User: How does this starting antibody Fv sit on its target, molybdopterin converting factor subunit 1 from Sphingomonas sp.?

Target: MRLLYFGRLAEVAGSRGGEVAVPDGIATVAALRDWIDREQPELGAALAGSTVRVVIADAYAADDHPLAGVTEIAFIPPVSGG

Starting design: VH: QVQLVQSGAEVKKPGESVKVSCKASGYDFEKYNHHWVRQAPGQGLEWMGWILALYDESQYNEKFKGRVTITADKSTSTAYMELSSLRSEDTAVYYCARGMFSFKYWGQGTTVTVSS VL: DIQMTQSPSSLSASVGDRVTITCKASQNIDDLLAWYQQKPGKAPKLLISSASRLQSGVPSRFSGSGSGTDFTLTISSLQPEDFATYFCQQYLSDSLTFGQGTKVEIK

In silico complex, binder last:
Amino acid sequence: MRLLYFGRLAEVAGSRGGEVAVPDGIATVAALRDWIDREQPELGAALAGSTVRVVIADAYAADDHPLAGVTEIAFIPPVSGG
Amino acid sequence: QVQLVQSGAEVKKPGESVKVSCKASGYDFEKYNHHWVRQAPGQGLEWMGWILALYDESQYNEKFKGRVTITADKSTSTAYMELSSLRSEDTAVYYCARGMFSFKYWGQGTTVTVSS
Amino acid sequence: DIQMTQSPSSLSASVGDRVTITCKASQNIDDLLAWYQQKPGKAPKLLISSASRLQSGVPSRFSGSGSGTDFTLTISSLQPEDFATYFCQQYLSDSLTFGQGTKVEIK
């Protein structure tokens, strides 16, 4: 599964992302956030809360979105003012 | 099934405004970014901005800030782009497109001609 | 803004030729690059995302490579329907930019 980090999230992650072997027991976006928090606590903290949005197949996805068949996930900070 | 259908061609004079519509069908309109991209005759593509109806958020290319307004109507699944204070160099085909980062779905384009 | 520079600006080739188009970014964009094909009077068609990820329904003769600043679109055996203009596009920044285009003409 390919994980992408945009804006300030890329700085915290140390890269804009790449291919990651996500464990089979990680079944939802919420579970993915928790797994990242365990593996990389600073990144997990940056992904926490409602201000970071998740995109799957070009659509904004909720935390209960299933990961079955998903090949790419993007984490996006919200747009700062206009 | 995913379709983006744009309003028809427009002929305008310098100083006028134009508003182009992009009606979406076949998907949950509010959950996707809709972009506007223009192409002057014989030229490349120029990104103008996007709107996300879900959160009523938009972003503009700084080149067009102050002249462009991008809006959306959730109830009709329609995105709009309005460009004001038109100049002859605004003569172009205006496309709407759906995508976060790259654009798989495009409208057919709307030709806007600005001539004195 | 991130400038995208394509070369060549145009080329002529015969059916069956291997065609290579390059795209250079003004800064490191990792692999956050798309390629489009545009035929006259038509909207652009997405061919490749993430520098090398071929879109569904795109012929396998199209391929993309590169990362960082230098990217290549290759058509392994040019077909008559490949007459078109090709554009690269970066999506690293919030301000999306396209290359100027490369026109491919069939001899």

Model: The structures and effects described here are a model's predictions, plausible but not checked by measurement. Numbering is sequential along each chain.

Heavy M100 and F101 cover a hydrophobic patch formed by target strand residues F6, V55, A74 and I76. Target Y60, in a loop, hydrogen-bonds with heavy N33 and the backbone of heavy K31, and rests against heavy L52. Salt bridges join heavy E57 to target R53, and light D30, D31 and R53 to target R16, R2 and E72, respectively. Each variant is compared with the parent, the best design so far.

User: What comes of Y to T at heavy position 32, with S to K at light position 50?

Model: Predicted affinity is about the same. Heavy T32 trades packing against target D58 and A59 for a hydrogen bond to the D58 backbone, and heavy M100 also gains a bond to D58. Light K50 reaches target L4 but puts a positive charge beside target R2. The light D31 salt bridge and heavy N33 hydrogen bond disappear, so gains and losses may cancel.

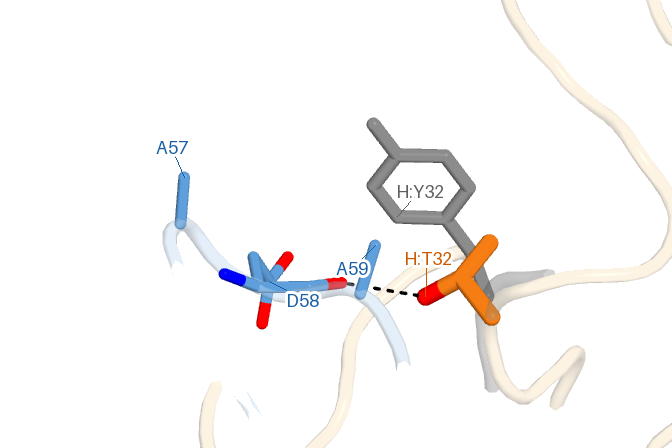
Y to T at heavy position 32 near target A57, D58 and A59, with the old side chain gray, the new one orange and target residues blue. The close-ups each come from a single predicted structure, whose polar contacts are dashed; the description keeps to bonds found in a majority of the models.

User: And Y to M at heavy position 32?

Model: The replacement is computed to be neutral. Methionine keeps the contact with target A59 and gives up D58, suggesting that the ring is dispensable here.

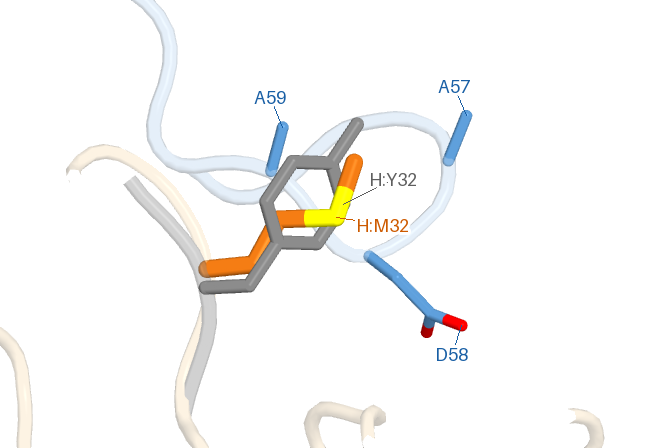
Y to M at heavy position 32, with target A57, D58 and A59.

User: What about D to E at light position 30?

Model: Predicted affinity holds steady. Both acids lie against target R16 and form a salt bridge with it, so the pairing seems to tolerate the extra length.

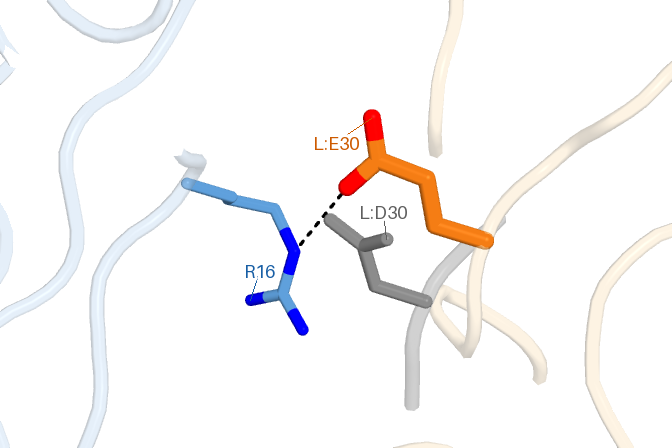
D to E at light position 30, beside target R16.

User: What does G to P at heavy position 99 do?

Model: It brings a large predicted loss. The glycine only grazes target D58, and the variant cannot be placed reliably on the target. Proline restricts the backbone and may distort the loop carrying heavy M100 and F101.

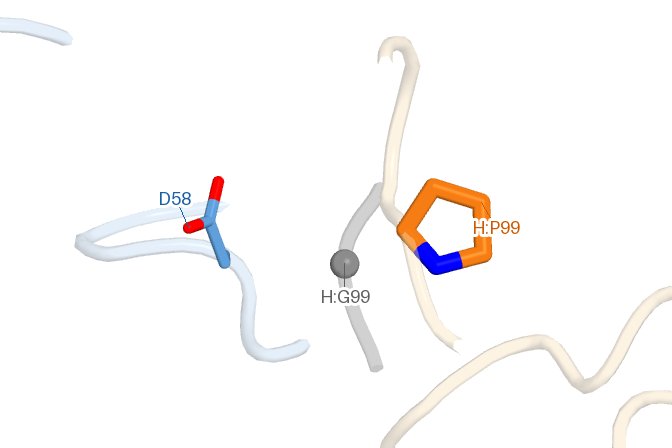
G to P at heavy position 99, near target D58.

User: And S to N at light position 50?

Model: Predicted affinity hardly moves. Serine brushes target R2 and E72, and asparagine brushes only R2, so neither appears to contribute much.

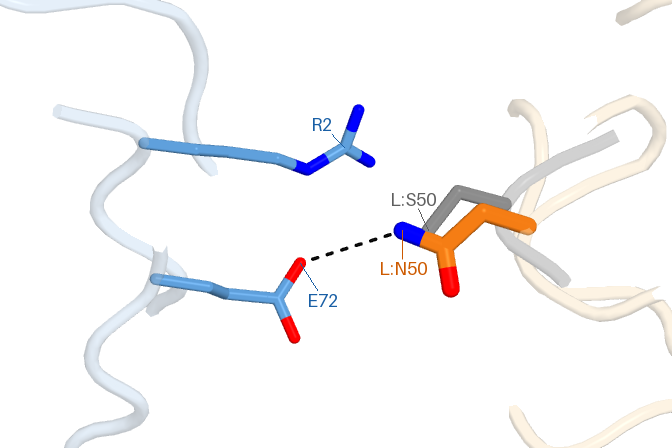
S to N at light position 50, with target R2 and E72.

User: How about Y to E at heavy position 55, with F to Y at heavy position 101?

Model: Predicted affinity falls. Heavy E55 still lies against target R53. Heavy Y101 keeps target F6 and I76 but loses A74, while heavy M100 loses target D58. The added hydroxyl may suit the hydrophobic patch poorly, though either replacement could be responsible.

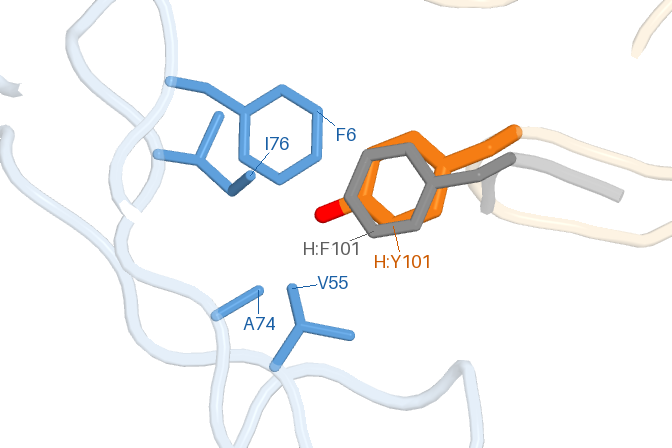
F to Y at heavy position 101, with target F6, V55, A74 and I76.

User: What happens with L to I at heavy position 54 and L to E at light position 92?

Model: There is no clear predicted change. Heavy 54 loses a glancing contact with target Y60, and light 92 exchanges packing against target R16 for a faint touch on F6. Neither leucine seems essential in this parent.

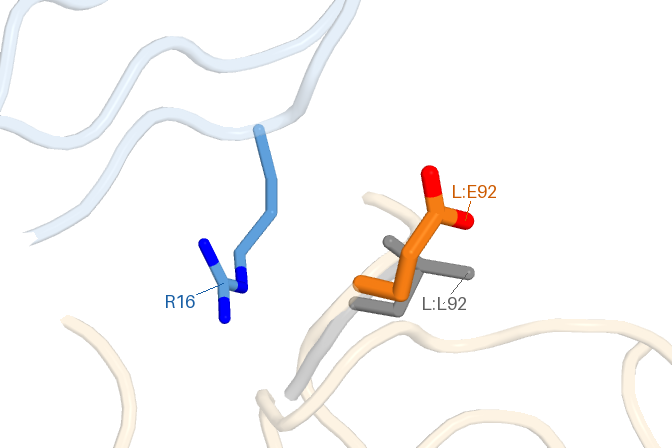
L to E at light position 92, near target R16.

User: And N to G at heavy position 33, with F to G at heavy position 101?

Model: Predicted affinity falls sharply, and no dependable binding arrangement emerges. The pair removes both a side chain that hydrogen-bonds to target Y60 and the ring covering target F6, A74 and I76. Glycine may also loosen the loops, and the separate costs are unknown.

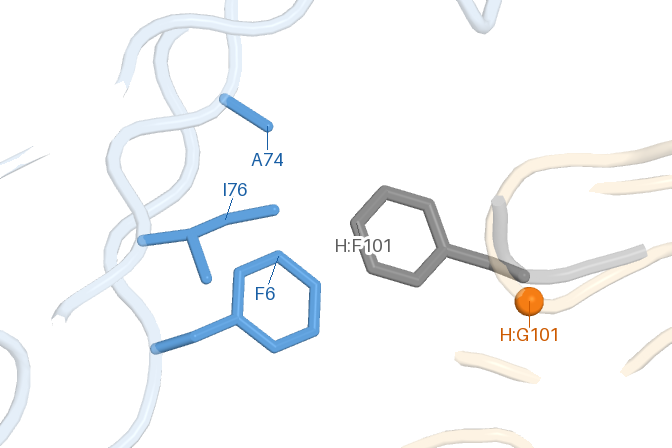
F to G at heavy position 101, overlaid on the parent's pose, with target F6, A74 and I76.

User: What about F to L at heavy position 101 alone?

Model: This is computed to be unfavorable. Leucine retains target F6 but no longer reaches A74 or I76. Hydrophobicity alone seems insufficient, and the broad phenyl ring probably matters for spanning the patch.

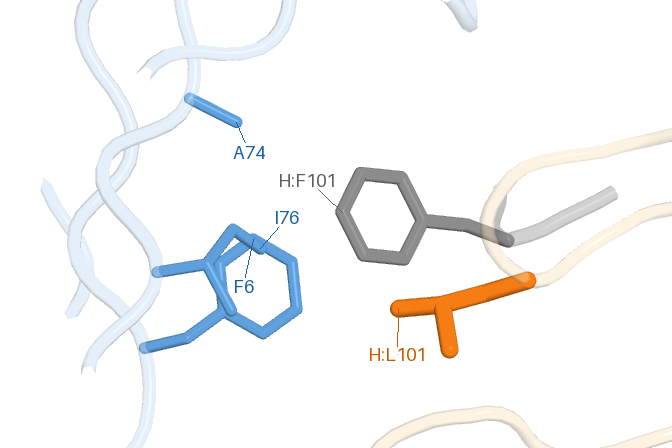
F to L at heavy position 101, with target F6, A74 and I76.

User: How do K to L at heavy position 31 and M to Q at heavy position 100 fare?

Model: They give a predicted gain, and this variant becomes the parent. Heavy 31 keeps its backbone hydrogen bond with target Y60. Heavy Q100 lies against target V55, D58 and Y60 as methionine does, dropping I76 but adding a hydrogen bond to Y60. An amide may suit this partly polar edge of the patch, but neither replacement can be credited alone.

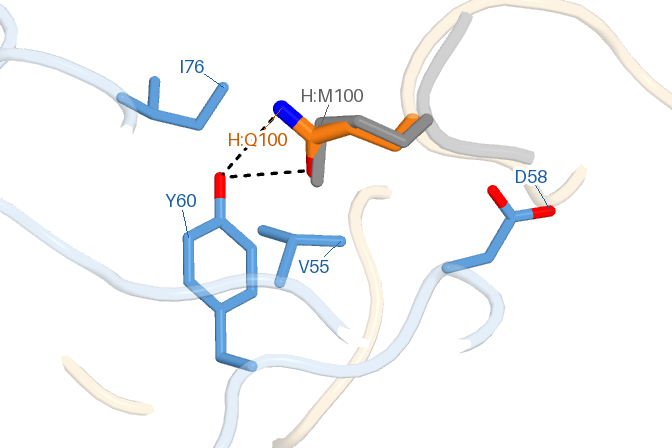
M to Q at heavy position 100, with target V55, D58, Y60 and I76.

User: What about E to R at heavy position 57, with D to N at light position 31?

Model: Predicted affinity is far lower, and the variant's placement is uncertain. In the parent, these acids pair with target R53 and R2, respectively. Reversing one charge probably causes repulsion, while neutralizing the other removes a salt bridge.

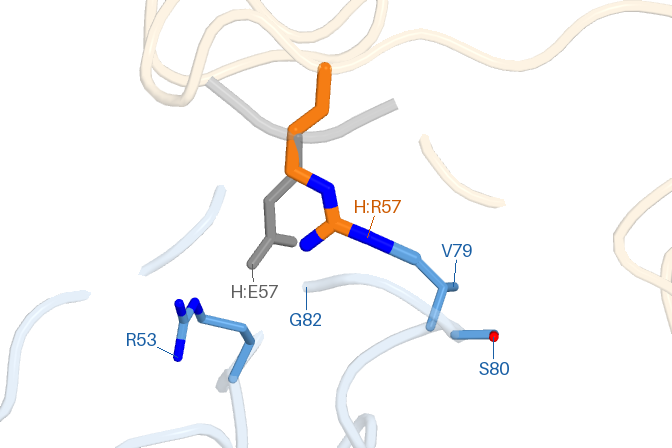
E to R at heavy position 57, with target R53, V79, S80 and G82.

User: And E to Q at heavy position 57, with L to E at light position 32?

Model: The result is a predicted loss. At heavy 57, the salt bridge to target R53 becomes a hydrogen bond. Light E32 sits closer against target F6 and R16 than leucine does and forms a salt bridge with R16. The lost heavy-chain charge may outweigh that, or an acid beside target F6 may carry its own cost.

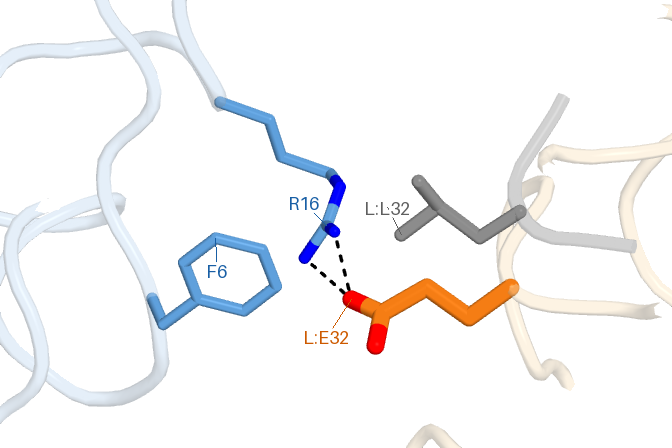
L to E at light position 32, with target F6 and R16.

User: What does Y to K at heavy position 32 do?

Model: It is computed to be strongly unfavorable. Tyrosine rests against target D58 and A59, whereas the lysine variant has no reliable modelled position. The contacts do not explain this, since D58 offers an opposite charge and the starting design tolerates methionine or threonine here.

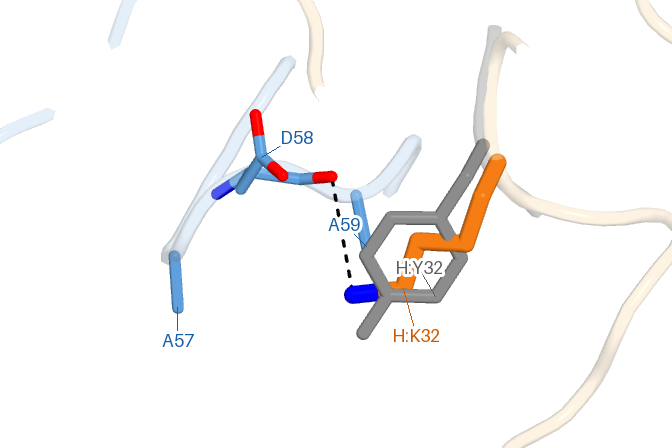
Y to K at heavy position 32, with target A57, D58 and A59.

User: How about L to V at heavy position 52?

Model: Predicted affinity rises, making this the new parent. Valine keeps the contact with target Y60, and heavy L54 and Y55 now settle against that tyrosine too. The smaller side chain probably lets its neighbors close in.

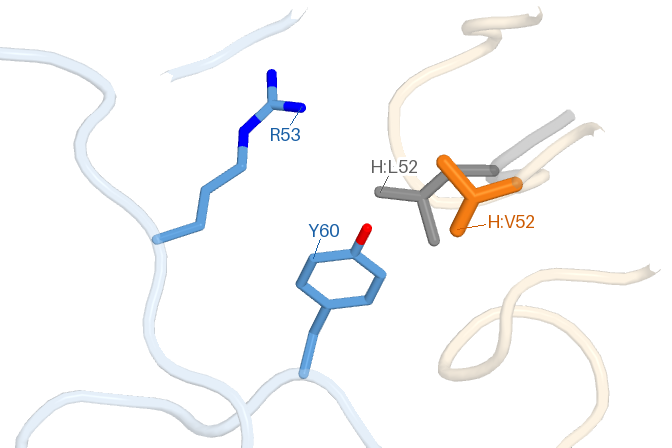
L to V at heavy position 52, with target R53 and Y60.

User: And L to D at heavy position 31?

Model: Predicted affinity is lower. The backbone hydrogen bond to target Y60 persists, so the contacts offer no explanation. One possibility is that aspartate, unlike lysine or leucine, is repelled by D58 in the same target loop.

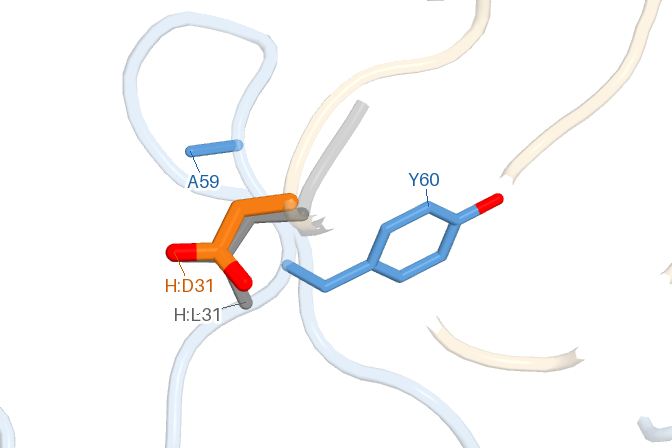
L to D at heavy position 31, with target A59 and Y60.

User: What comes of E to D at heavy position 30, with Y to F at heavy position 55?

Model: The pair is computed to be about neutral. Neither acid at heavy 30 has a lasting target contact, and phenylalanine preserves the tyrosine's packing against target R53 and Y60.

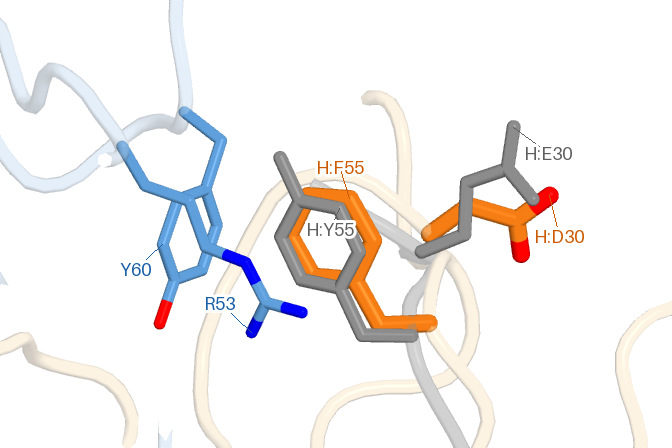
Y to F at heavy position 55 and E to D at heavy position 30, with target R53 and Y60.

User: And Y to F at heavy position 55 by itself?

Model: Predicted affinity again stays level, and the parent keeps its tyrosine. Either ring meets target R53 and Y60, so the hydroxyl appears to add little.

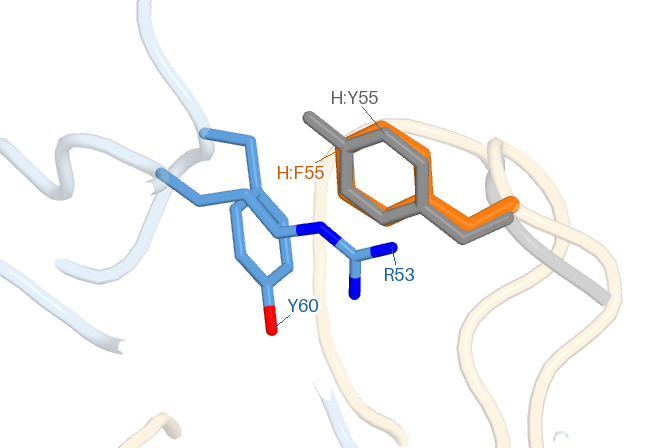
Y to F at heavy position 55, with target R53 and Y60.

User: What about L to F at light position 32, with L to V at light position 92?

Model: Predicted affinity is higher, and both replacements carry forward. Where leucine at light 32 only skims target R2 and R16, phenylalanine lies against L4, F6 and R16. Light V92 maintains the contact with target R16. The ring plausibly extends coverage of the hydrophobic strands, although its effect is not separated from the valine's.

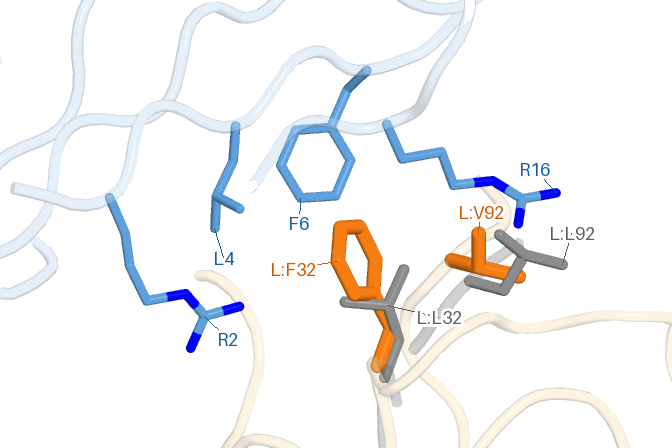
L to F at light position 32 and L to V at light position 92, with target R2, L4, F6 and R16.

User: Which design is best overall?

Model: That latest variant is, with a large predicted gain over the start. It carries the new residues heavy L31, V52 and Q100, and light F32 and V92.

Final design: VH: QVQLVQSGAEVKKPGESVKVSCKASGYDFELYNHHWVRQAPGQGLEWMGWIVALYDESQYNEKFKGRVTITADKSTSTAYMELSSLRSEDTAVYYCARGQFSFKYWGQGTTVTVSS VL: DIQMTQSPSSLSASVGDRVTITCKASQNIDDFLAWYQQKPGKAPKLLISSASRLQSGVPSRFSGSGSGTDFTLTISSLQPEDFATYFCQQYVSDSLTFGQGTKVEIK

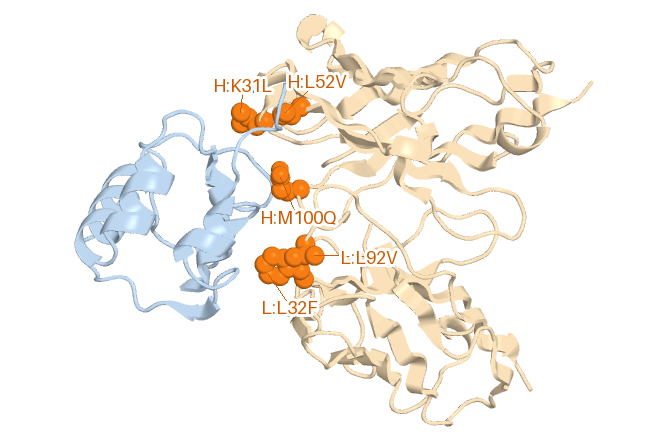
The whole final complex, with the target pale blue, the binder pale orange and side chains that differ from the start as orange spheres.

User: What does this target want from a binder?

Model: The predictions favor phenyl rings over its hydrophobic strands: heavy F101 on target F6, A74 and I76, and light F32, in combination with light V92, on target L4 and F6. Around target Y60, they favor a compact valine at heavy 52, with a ring at heavy 55 and hydrogen bonds from heavy N33, Q100 and the L31 backbone. They also favor keeping acids at heavy 57, light 30 and light 31, opposite target R53, R16 and R2.

They argue against proline at heavy 99, lysine at heavy 32, aspartate at heavy 31 and leucine at heavy 101. On the less direct evidence of paired replacements, they also discourage tyrosine or glycine at heavy 101, stripping the side chain from heavy 33, and neutralizing or reversing the acids that face the target's arginines.